The target is a putative PPR superfamily protein from Medicago truncatula, and the sequence shown may be only one domain of it. PPR proteins are helical repeat proteins best known for binding RNA. The site lies mainly on helices between Val125 and Gln180, with a loop residue at Asp141 and a short loop at Val160 to Cys162. Much of its surface is nonpolar or aromatic, including Val144, Val147, Ile151, Phe154, Phe172 and Tyr176, with polar or charged residues such as Glu129, Asn148, Asn171 and Lys179 among them.

Every structure and every effect on binding described here is computed from models, and none is measured.

Target sequence: MLDSRERLFLKAARSLIDLCKSINQIKQTHAHLITTAQISYPVIANKFLKNVALVSLTYAHKLFDKIPQRDLFIYNTMIKAHSMSNHSYRDSIAVFRSLIRDSSYFPNRYSFVFAFGACGNGLCVREGEHVFTHAVKVGLDGNVFVVNALIGMFGKWGHVDCNTPFFQYENFLNIYQSKQHKQIGYHI

The binder is a 63-residue minibinder with two helices joined by an aspartate-rich stretch. Helix 1 supplies Ile3 through Ile21 to the interface, and helix 2 supplies Asp37 through Met58. This starting design is the first reference, and each candidate is compared with the reference of its moment.

Starting binder sequence: NKITLKILSVLSKYERNLKEIIKQLEDDDDDDDDDDDVDDFEKFLKILKKAKKVVESMIKKSL

Modelled complex:
Amino acid sequence: MLDSRERLFLKAARSLIDLCKSINQIKQTHAHLITTAQISYPVIANKFLKNVALVSLTYAHKLFDKIPQRDLFIYNTMIKAHSMSNHSYRDSIAVFRSLIRDSSYFPNRYSFVFAFGACGNGLCVREGEHVFTHAVKVGLDGNVFVVNALIGMFGKWGHVDCNTPFFQYENFLNIYQSKQHKQIGYHI
Amino acid sequence: NKITLKILSVLSKYERNLKEIIKQLEDDDDDDDDDDDVDDFEKFLKILKKAKKVVESMIKKSL
């Protein structure tokens, strides 16, 4: 449980992280977080990794490899970051596999969305099927976010422009879920 | 092969639900503003149908 001194201390660290815009600032901040032991707080490691990934994906991956107790947010940050880079789609899939093999966490809907994104963009057909096998294993193969990402993956493999209207999914999901609940819970 | 058939089953269920939602939005149109939502859902349906063709092709090649 964080006391008020720790909250203020962590707020200052987060502000320092937000000021990092160059690789040199990142290296200086990284050394500071190590020497003050602030890097051991998950909220700090998560925020720092997210910021570093925007500046240098190579440095971010080295940082990711050195975090001793990676939580699900740390994994999903790297899966997402690599899924959006033209040169590292297979690294996204590799981080997803590390989540499965090396962690105590189950993938969540975000893990699958980003992994399917990487497989679609990277034309990684066998890997996409293996990712879906894990969605079945964790019971997320019917989740609307996961199914939409799966549709997008196959669409990219069929040379369909799948970039239009993913941003309107929330409106679709609300209507879709409302129709599902009306048929099941009619007398509520 | 087995996982590919499961994928097709999931996509087919999603397609049926999506078609039903589109039909209900068209039938419940008391306001012209719903036409933009119908167009978006029909774009998703087109993408979904093409995704299903890719999956069906994968099943045929595995036979």

The first candidate carries Y14P, in the middle of binder helix 1. In the reference, Tyr14 lies against target Val144, Val147, Ile151, Phe172 and Tyr176 and hydrogen-bonds to Asn148. Could you kindly advise me whether Y14P weakens or strengthens the grip of this binder on the target?

Result: Weakens it, by a large predicted margin, and the reference stays. The model no longer settles on a reliable docked arrangement, so no new contacts can be read. Proline tends to break helices and lacks tyrosine's aromatic ring and hydroxyl, which probably explains the loss.

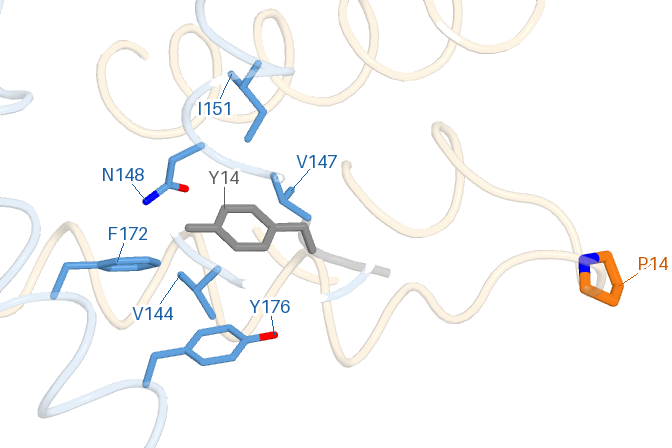
In this close-up of Y14P, laid onto the earlier design's pose, the old side chain is gray, the new one orange, and target residues including Val147, Asn148 and Tyr176 blue. In every panel, a dashed line is a polar contact in that particular model; the text goes by what most predictions agree on, which may be fewer bonds.

The next candidate pairs K6M on binder helix 1 with A51L on helix 2. Lys6 touches target Phe132 and forms a salt bridge with Asp141, while Ala51 sits against Ile151. Could you give me your best estimate of whether K6M with A51L strengthens, weakens or preserves binding to the target?

Result: Weakens, by this estimate, and heavily; the reference stays. Again the docked arrangement is lost. Methionine has no charge to offer Asp141, and leucine is bulkier than alanine, but the pair does not show which substitution does the harm.

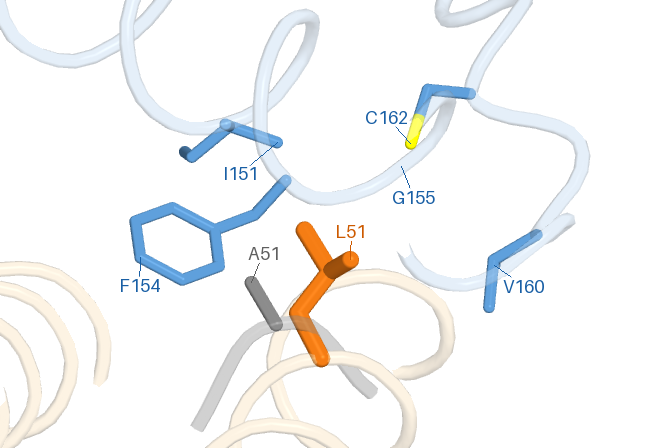
Close-up of A51L, with target residues Ile151, Phe154, Gly155, Val160 and Cys162 drawn.

Another candidate makes N17Q, on helix 1 one turn beyond Tyr14. The binder's Asn17 contacts target Tyr176 and hydrogen-bonds to it. Comment on whether N17Q favours or disfavours binding to the target.

Result: It is predicted to disfavour binding, and the reference stays. Gln17 keeps no lasting contact with the target. Both side chains end in the same amide, so the extra length of glutamine may be what this spot does not accommodate.

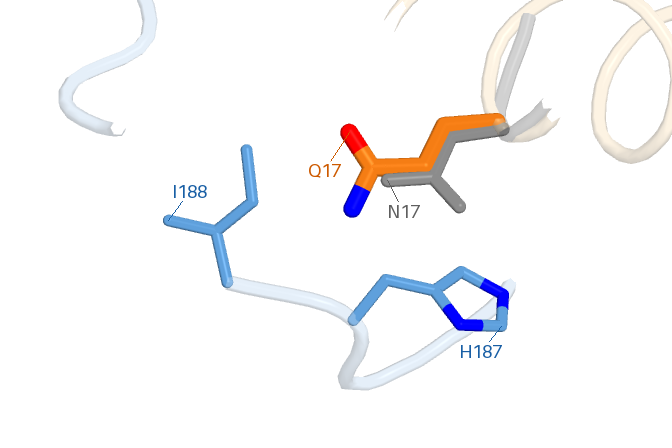
Close-up of N17Q, with the old binder laid onto the new pose and target residues His187 and Ile188 drawn.

This candidate combines L18R on binder helix 1 with D40E on helix 2. Leu18 rests on target Phe172, whereas Asp40 has no steady contact. Could you kindly advise me whether L18R with D40E weakens or strengthens the binder's grip?

Result: Weakens it, with a large predicted drop, so the reference is kept. No dependable pose remains. Placing a positive charge against an aromatic, nonpolar neighbour is a plausible cause, since D40E preserves its charge, but the two substitutions are not tested apart.

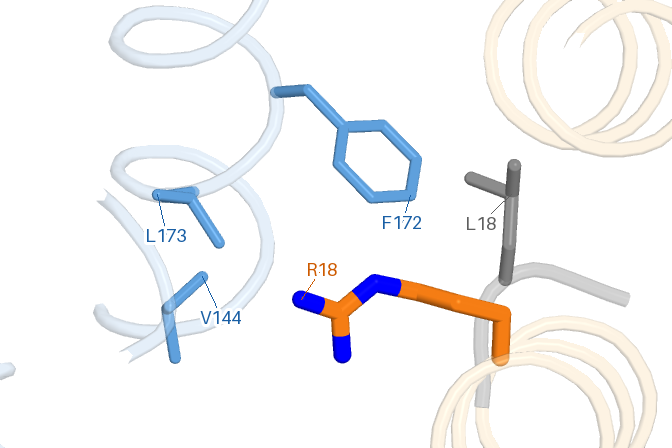
Close-up of L18R, with target residues Val144, Phe172 and Leu173 drawn.

Here the candidate is F44R, on binder helix 2. Phe44 nestles against target Pro165, Tyr169 and Phe172. Could you give me your best estimate of whether F44R strengthens, weakens or preserves binding?

Result: Weakens, by this estimate, and by a wide margin; the reference stays. The model finds no trustworthy placement for the binder. Arginine replaces an aromatic ring with a charged chain beside largely nonpolar partners, which probably costs the contact.

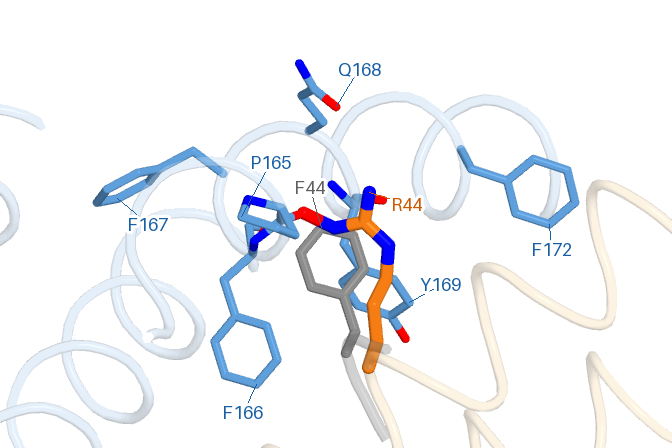
Close-up of F44R, with target residues including Pro165, Tyr169 and Phe172 drawn.

The next candidate carries K61A, near the end of binder helix 2. Lys61 makes no steady contact with the target. Comment on whether K61A favours or disfavours binding to the target.

Result: It is predicted to favour binding, and K61A is carried forward in the new reference. Ala61 makes no steady contact either, so the contacts at this position do not explain the gain.

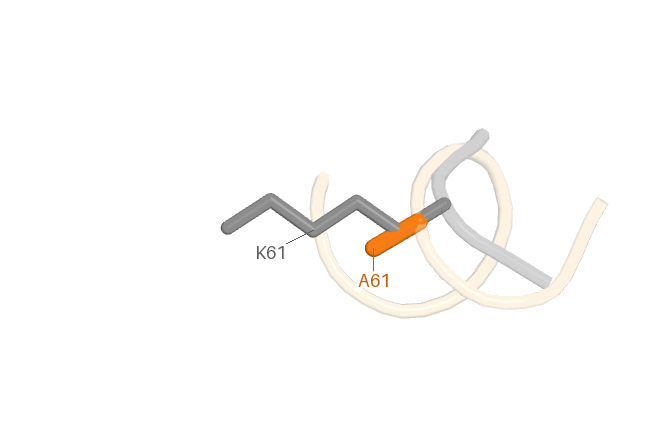
Close-up of K61A, where no target residue is close enough to be drawn.

With K61A in place, a candidate adds I21N and L25F, both on binder helix 1. Ile21 touches target Tyr176 and Lys179, and Leu25 only grazes Lys179. Could you kindly advise me whether I21N with L25F weakens or strengthens the grip on the target?

Result: Weakens it, by a large predicted margin, and the reference stays. Neither new residue holds a steady contact, and the binder's Phe44 also loses Asn148. Asparagine is more polar than isoleucine and may suit the spot less well, though L25F could share the blame.

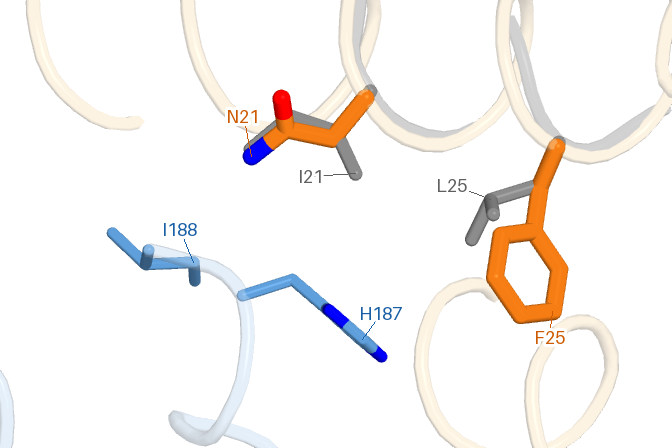
Close-up of I21N and L25F, with the old binder laid onto the new pose and target residues His187 and Ile188 drawn.

This candidate joins Y14W on binder helix 1 to A51L on helix 2. In the current reference, Tyr14 meets target Val144, Val147, Ile151 and Tyr176, and Ala51 meets Ile151 and Phe154. Could you give me your best estimate of whether Y14W with A51L strengthens, weakens or preserves binding?

Result: Weakens, by this estimate, and severely; the reference stays. No reliable pose survives. Both substitutions add bulk, so crowding is a reasonable suspicion, but neither can be blamed alone.

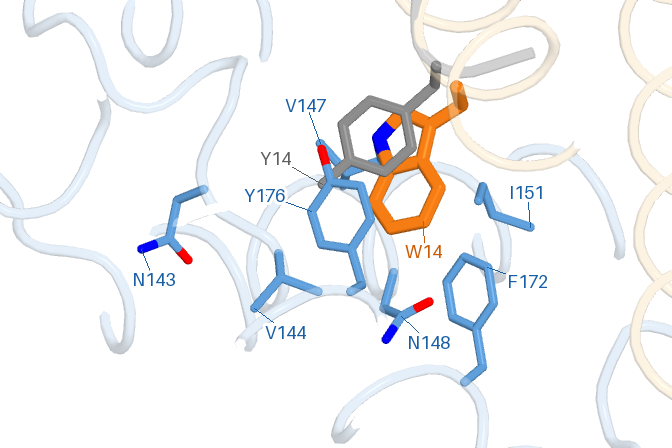
Close-up of Y14W, with target residues including Val144, Val147, Asn148 and Tyr176 drawn.

Now the candidate is K6E, on binder helix 1. Lys6 contacts target Phe132 and pairs its charge with Asp141. Comment on whether K6E favours or disfavours binding to the target.

Result: It is predicted to disfavour binding, and the reference stays. Glu6 only brushes Phe132 and Val136. Small gains by the binder's Ile7 and Leu25 do not rescue it. Reversing the charge replaces attraction to Asp141 with likely repulsion.

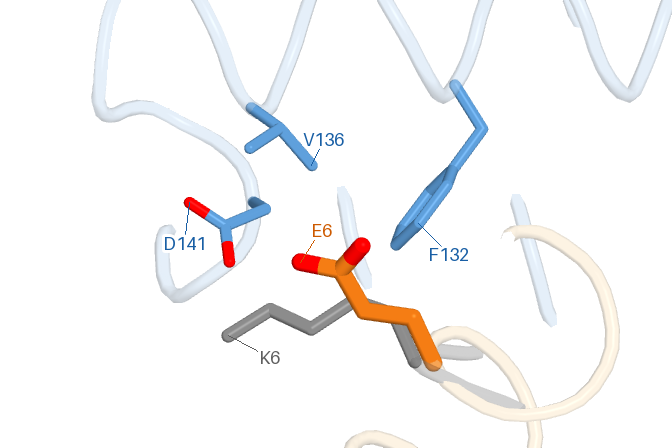
Close-up of K6E, with target residues Phe132, Val136 and Asp141 drawn.

A further candidate sets Y14D and N17I together on binder helix 1. Tyr14 lies among target Val144, Val147, Ile151 and Tyr176, and Asn17 hydrogen-bonds to Gln180. Could you kindly advise me whether Y14D with N17I weakens or strengthens the binder's hold?

Result: Weakens it, with a large predicted loss, so the reference stays. The docked arrangement cannot be trusted. The pair puts a charge where an aromatic ring met nonpolar residues and removes a hydrogen-bonding amide; either change could contribute.

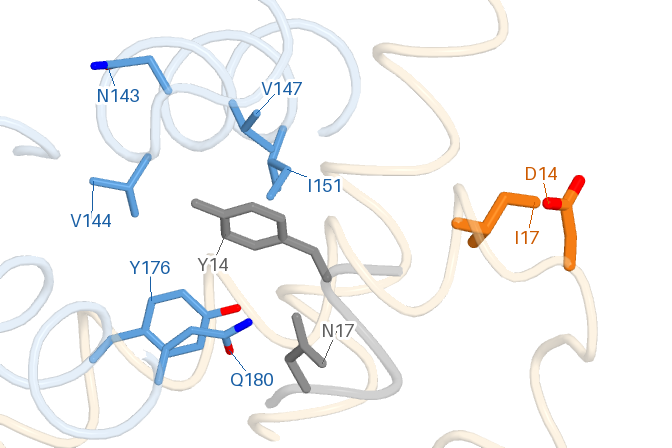
Close-up of Y14D and N17I, laid onto the earlier design's pose, with target residues including Val147, Tyr176 and Gln180 drawn.

The candidate here holds T4L and L11F, both on binder helix 1. Thr4 hydrogen-bonds to target Glu129, and Leu11 touches Ile151. Could you give me your best estimate of whether T4L with L11F strengthens, weakens or preserves binding?

Result: Strengthens, by this estimate, and by a large margin; both substitutions join K61A in the new reference. Leu4 now contacts Glu129 and Phe154, while Phe11 reaches Val147, Leu150, Ile151 and Phe154. The larger nonpolar surface probably helps, though the share due to each is unknown.

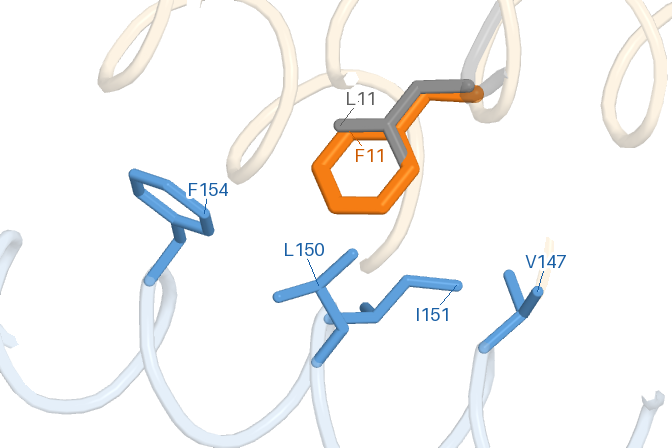
Close-up of L11F, with target residues Val147, Leu150, Ile151 and Phe154 drawn.

Next comes a candidate with F11S on binder helix 1 and I47F on helix 2. Phe11 holds the four target contacts just described, while Ile47 lightly touches Ile151, Val160, Asp161 and Cys162. Comment on whether F11S with I47F favours or disfavours binding to the target.

Result: It is predicted to disfavour binding strongly, and the reference stays. No dependable pose is left. Serine is small and polar, so losing the ring at position 11 is a likely factor, but I47F is not separated from it.

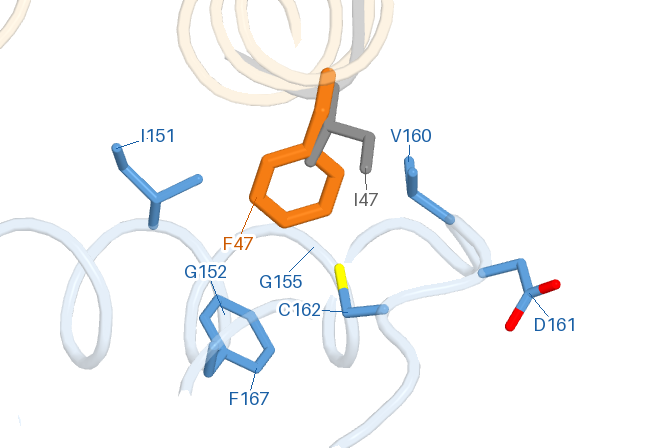
Close-up of I47F, laid onto the earlier design's pose, with target residues including Ile151, Val160 and Cys162 drawn.

This candidate carries K13R on binder helix 1 and D37E at the start of helix 2. Lys13 has no steady target contact; Asp37 hydrogen-bonds to Asn171 and touches Ile175. Could you kindly advise me whether K13R with D37E weakens or strengthens the grip?

Result: Neither; the predicted grip is essentially unchanged, and the reference stays. Arg13 still makes no steady contact, and Glu37 keeps Ile175 but loses the hydrogen bond. Both substitutions conserve charge, which may be why so little changes.

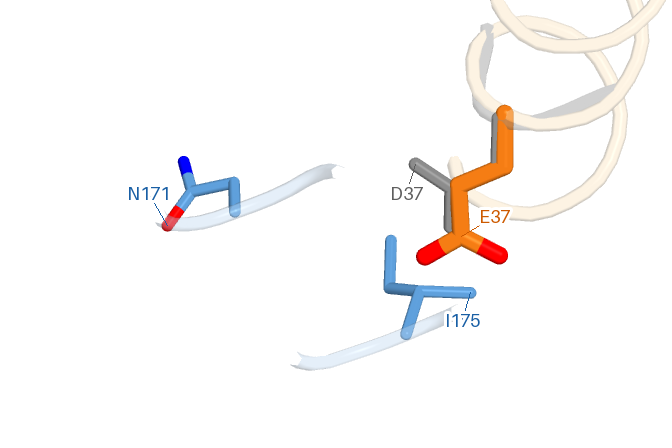
Close-up of D37E, with target residues Asn171 and Ile175 drawn.

Another candidate makes I21E on binder helix 1. Ile21 sits against target Tyr176 and Lys179. Could you give me your best estimate of whether I21E strengthens, weakens or preserves binding?

Result: Weakens, by this estimate, and the reference stays. Glu21 barely meets Lys179, despite their opposite charges, and the binder's Tyr14 loses its contacts with Asn148 and Ile151. Giving up a nonpolar side chain beside Tyr176 seems to cost more than the new charge returns.

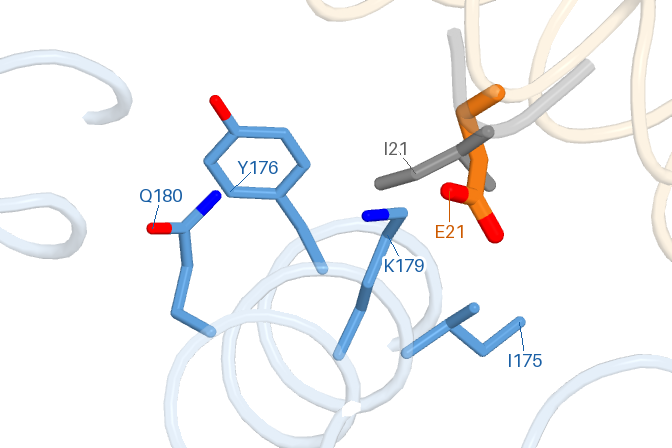
Close-up of I21E, with target residues Ile175, Tyr176, Lys179 and Gln180 drawn.

This candidate places I47F and V54F on binder helix 2. Ile47 grazes target Ile151, Val160, Asp161 and Cys162, and Val54 grazes Phe154 and Gly158. Comment on whether I47F with V54F favours or disfavours binding to the target.

Result: It is predicted to disfavour binding, and the reference stays. Phe47 gains fuller contact with residues including Ile151, Val160 and Phe166, and Phe54 with Phe154, Trp157 and Gly158. Yet the binder's Leu4, Tyr14 and Ala51 each lose a contact, so the added bulk may disturb neighbours that matter more.

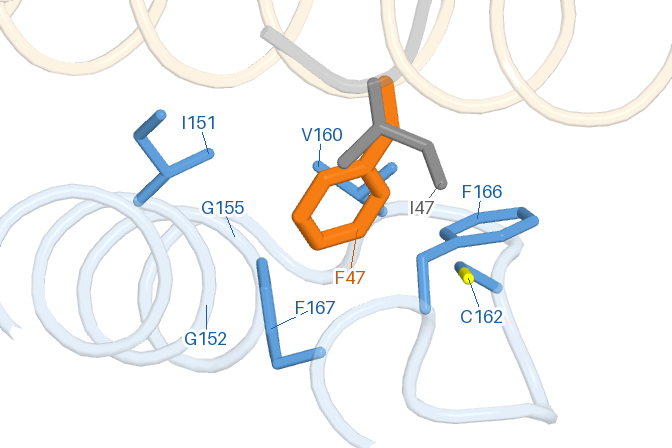
Close-up of I47F, with target residues including Ile151, Val160 and Phe166 drawn.

The overall best design is therefore the starting binder with K61A, T4L and L11F, predicted to bind far better than the start.

Final binder sequence: NKILLKILSVFSKYERNLKEIIKQLEDDDDDDDDDDDVDDFEKFLKILKKAKKVVESMIKASL

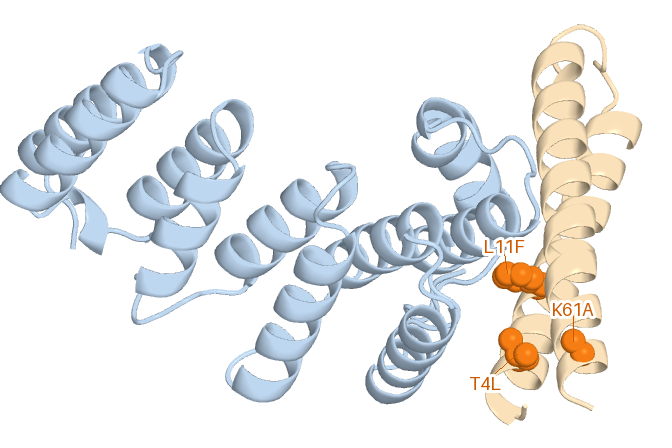
The whole final complex, with the target pale blue, the binder pale orange, and the side chains that differ from the start shown as orange spheres.

What does this target want from a binder? The predictions favor a nonpolar face on helix 1, with leucine at position 4 and phenylalanine at 11, though these two are only tested together. Tyrosine suits position 14, where every replacement tried does badly, but only proline is tested alone. Isoleucine suits 21, since glutamate alone weakens the prediction. Asparagine suits 17, and even glutamine falls short. Lysine suits 6, opposite target Asp141, and an acid there is unfavourable. On helix 2, Phe44 should stay aromatic rather than become arginine.

Other lessons are less certain. Arginine at 18, leucine at 51 and phenylalanine at 47 or 54 appear only in weaker combinations, so caution is wiser than a ban. Position 37 seems to tolerate either acid, and alanine at 61 helps for reasons the contacts do not show. Above all, the predictions favor nonpolar and aromatic side chains against the target's nonpolar patches, polar groups kept where they have a partner, and no assumption that more contact means better binding.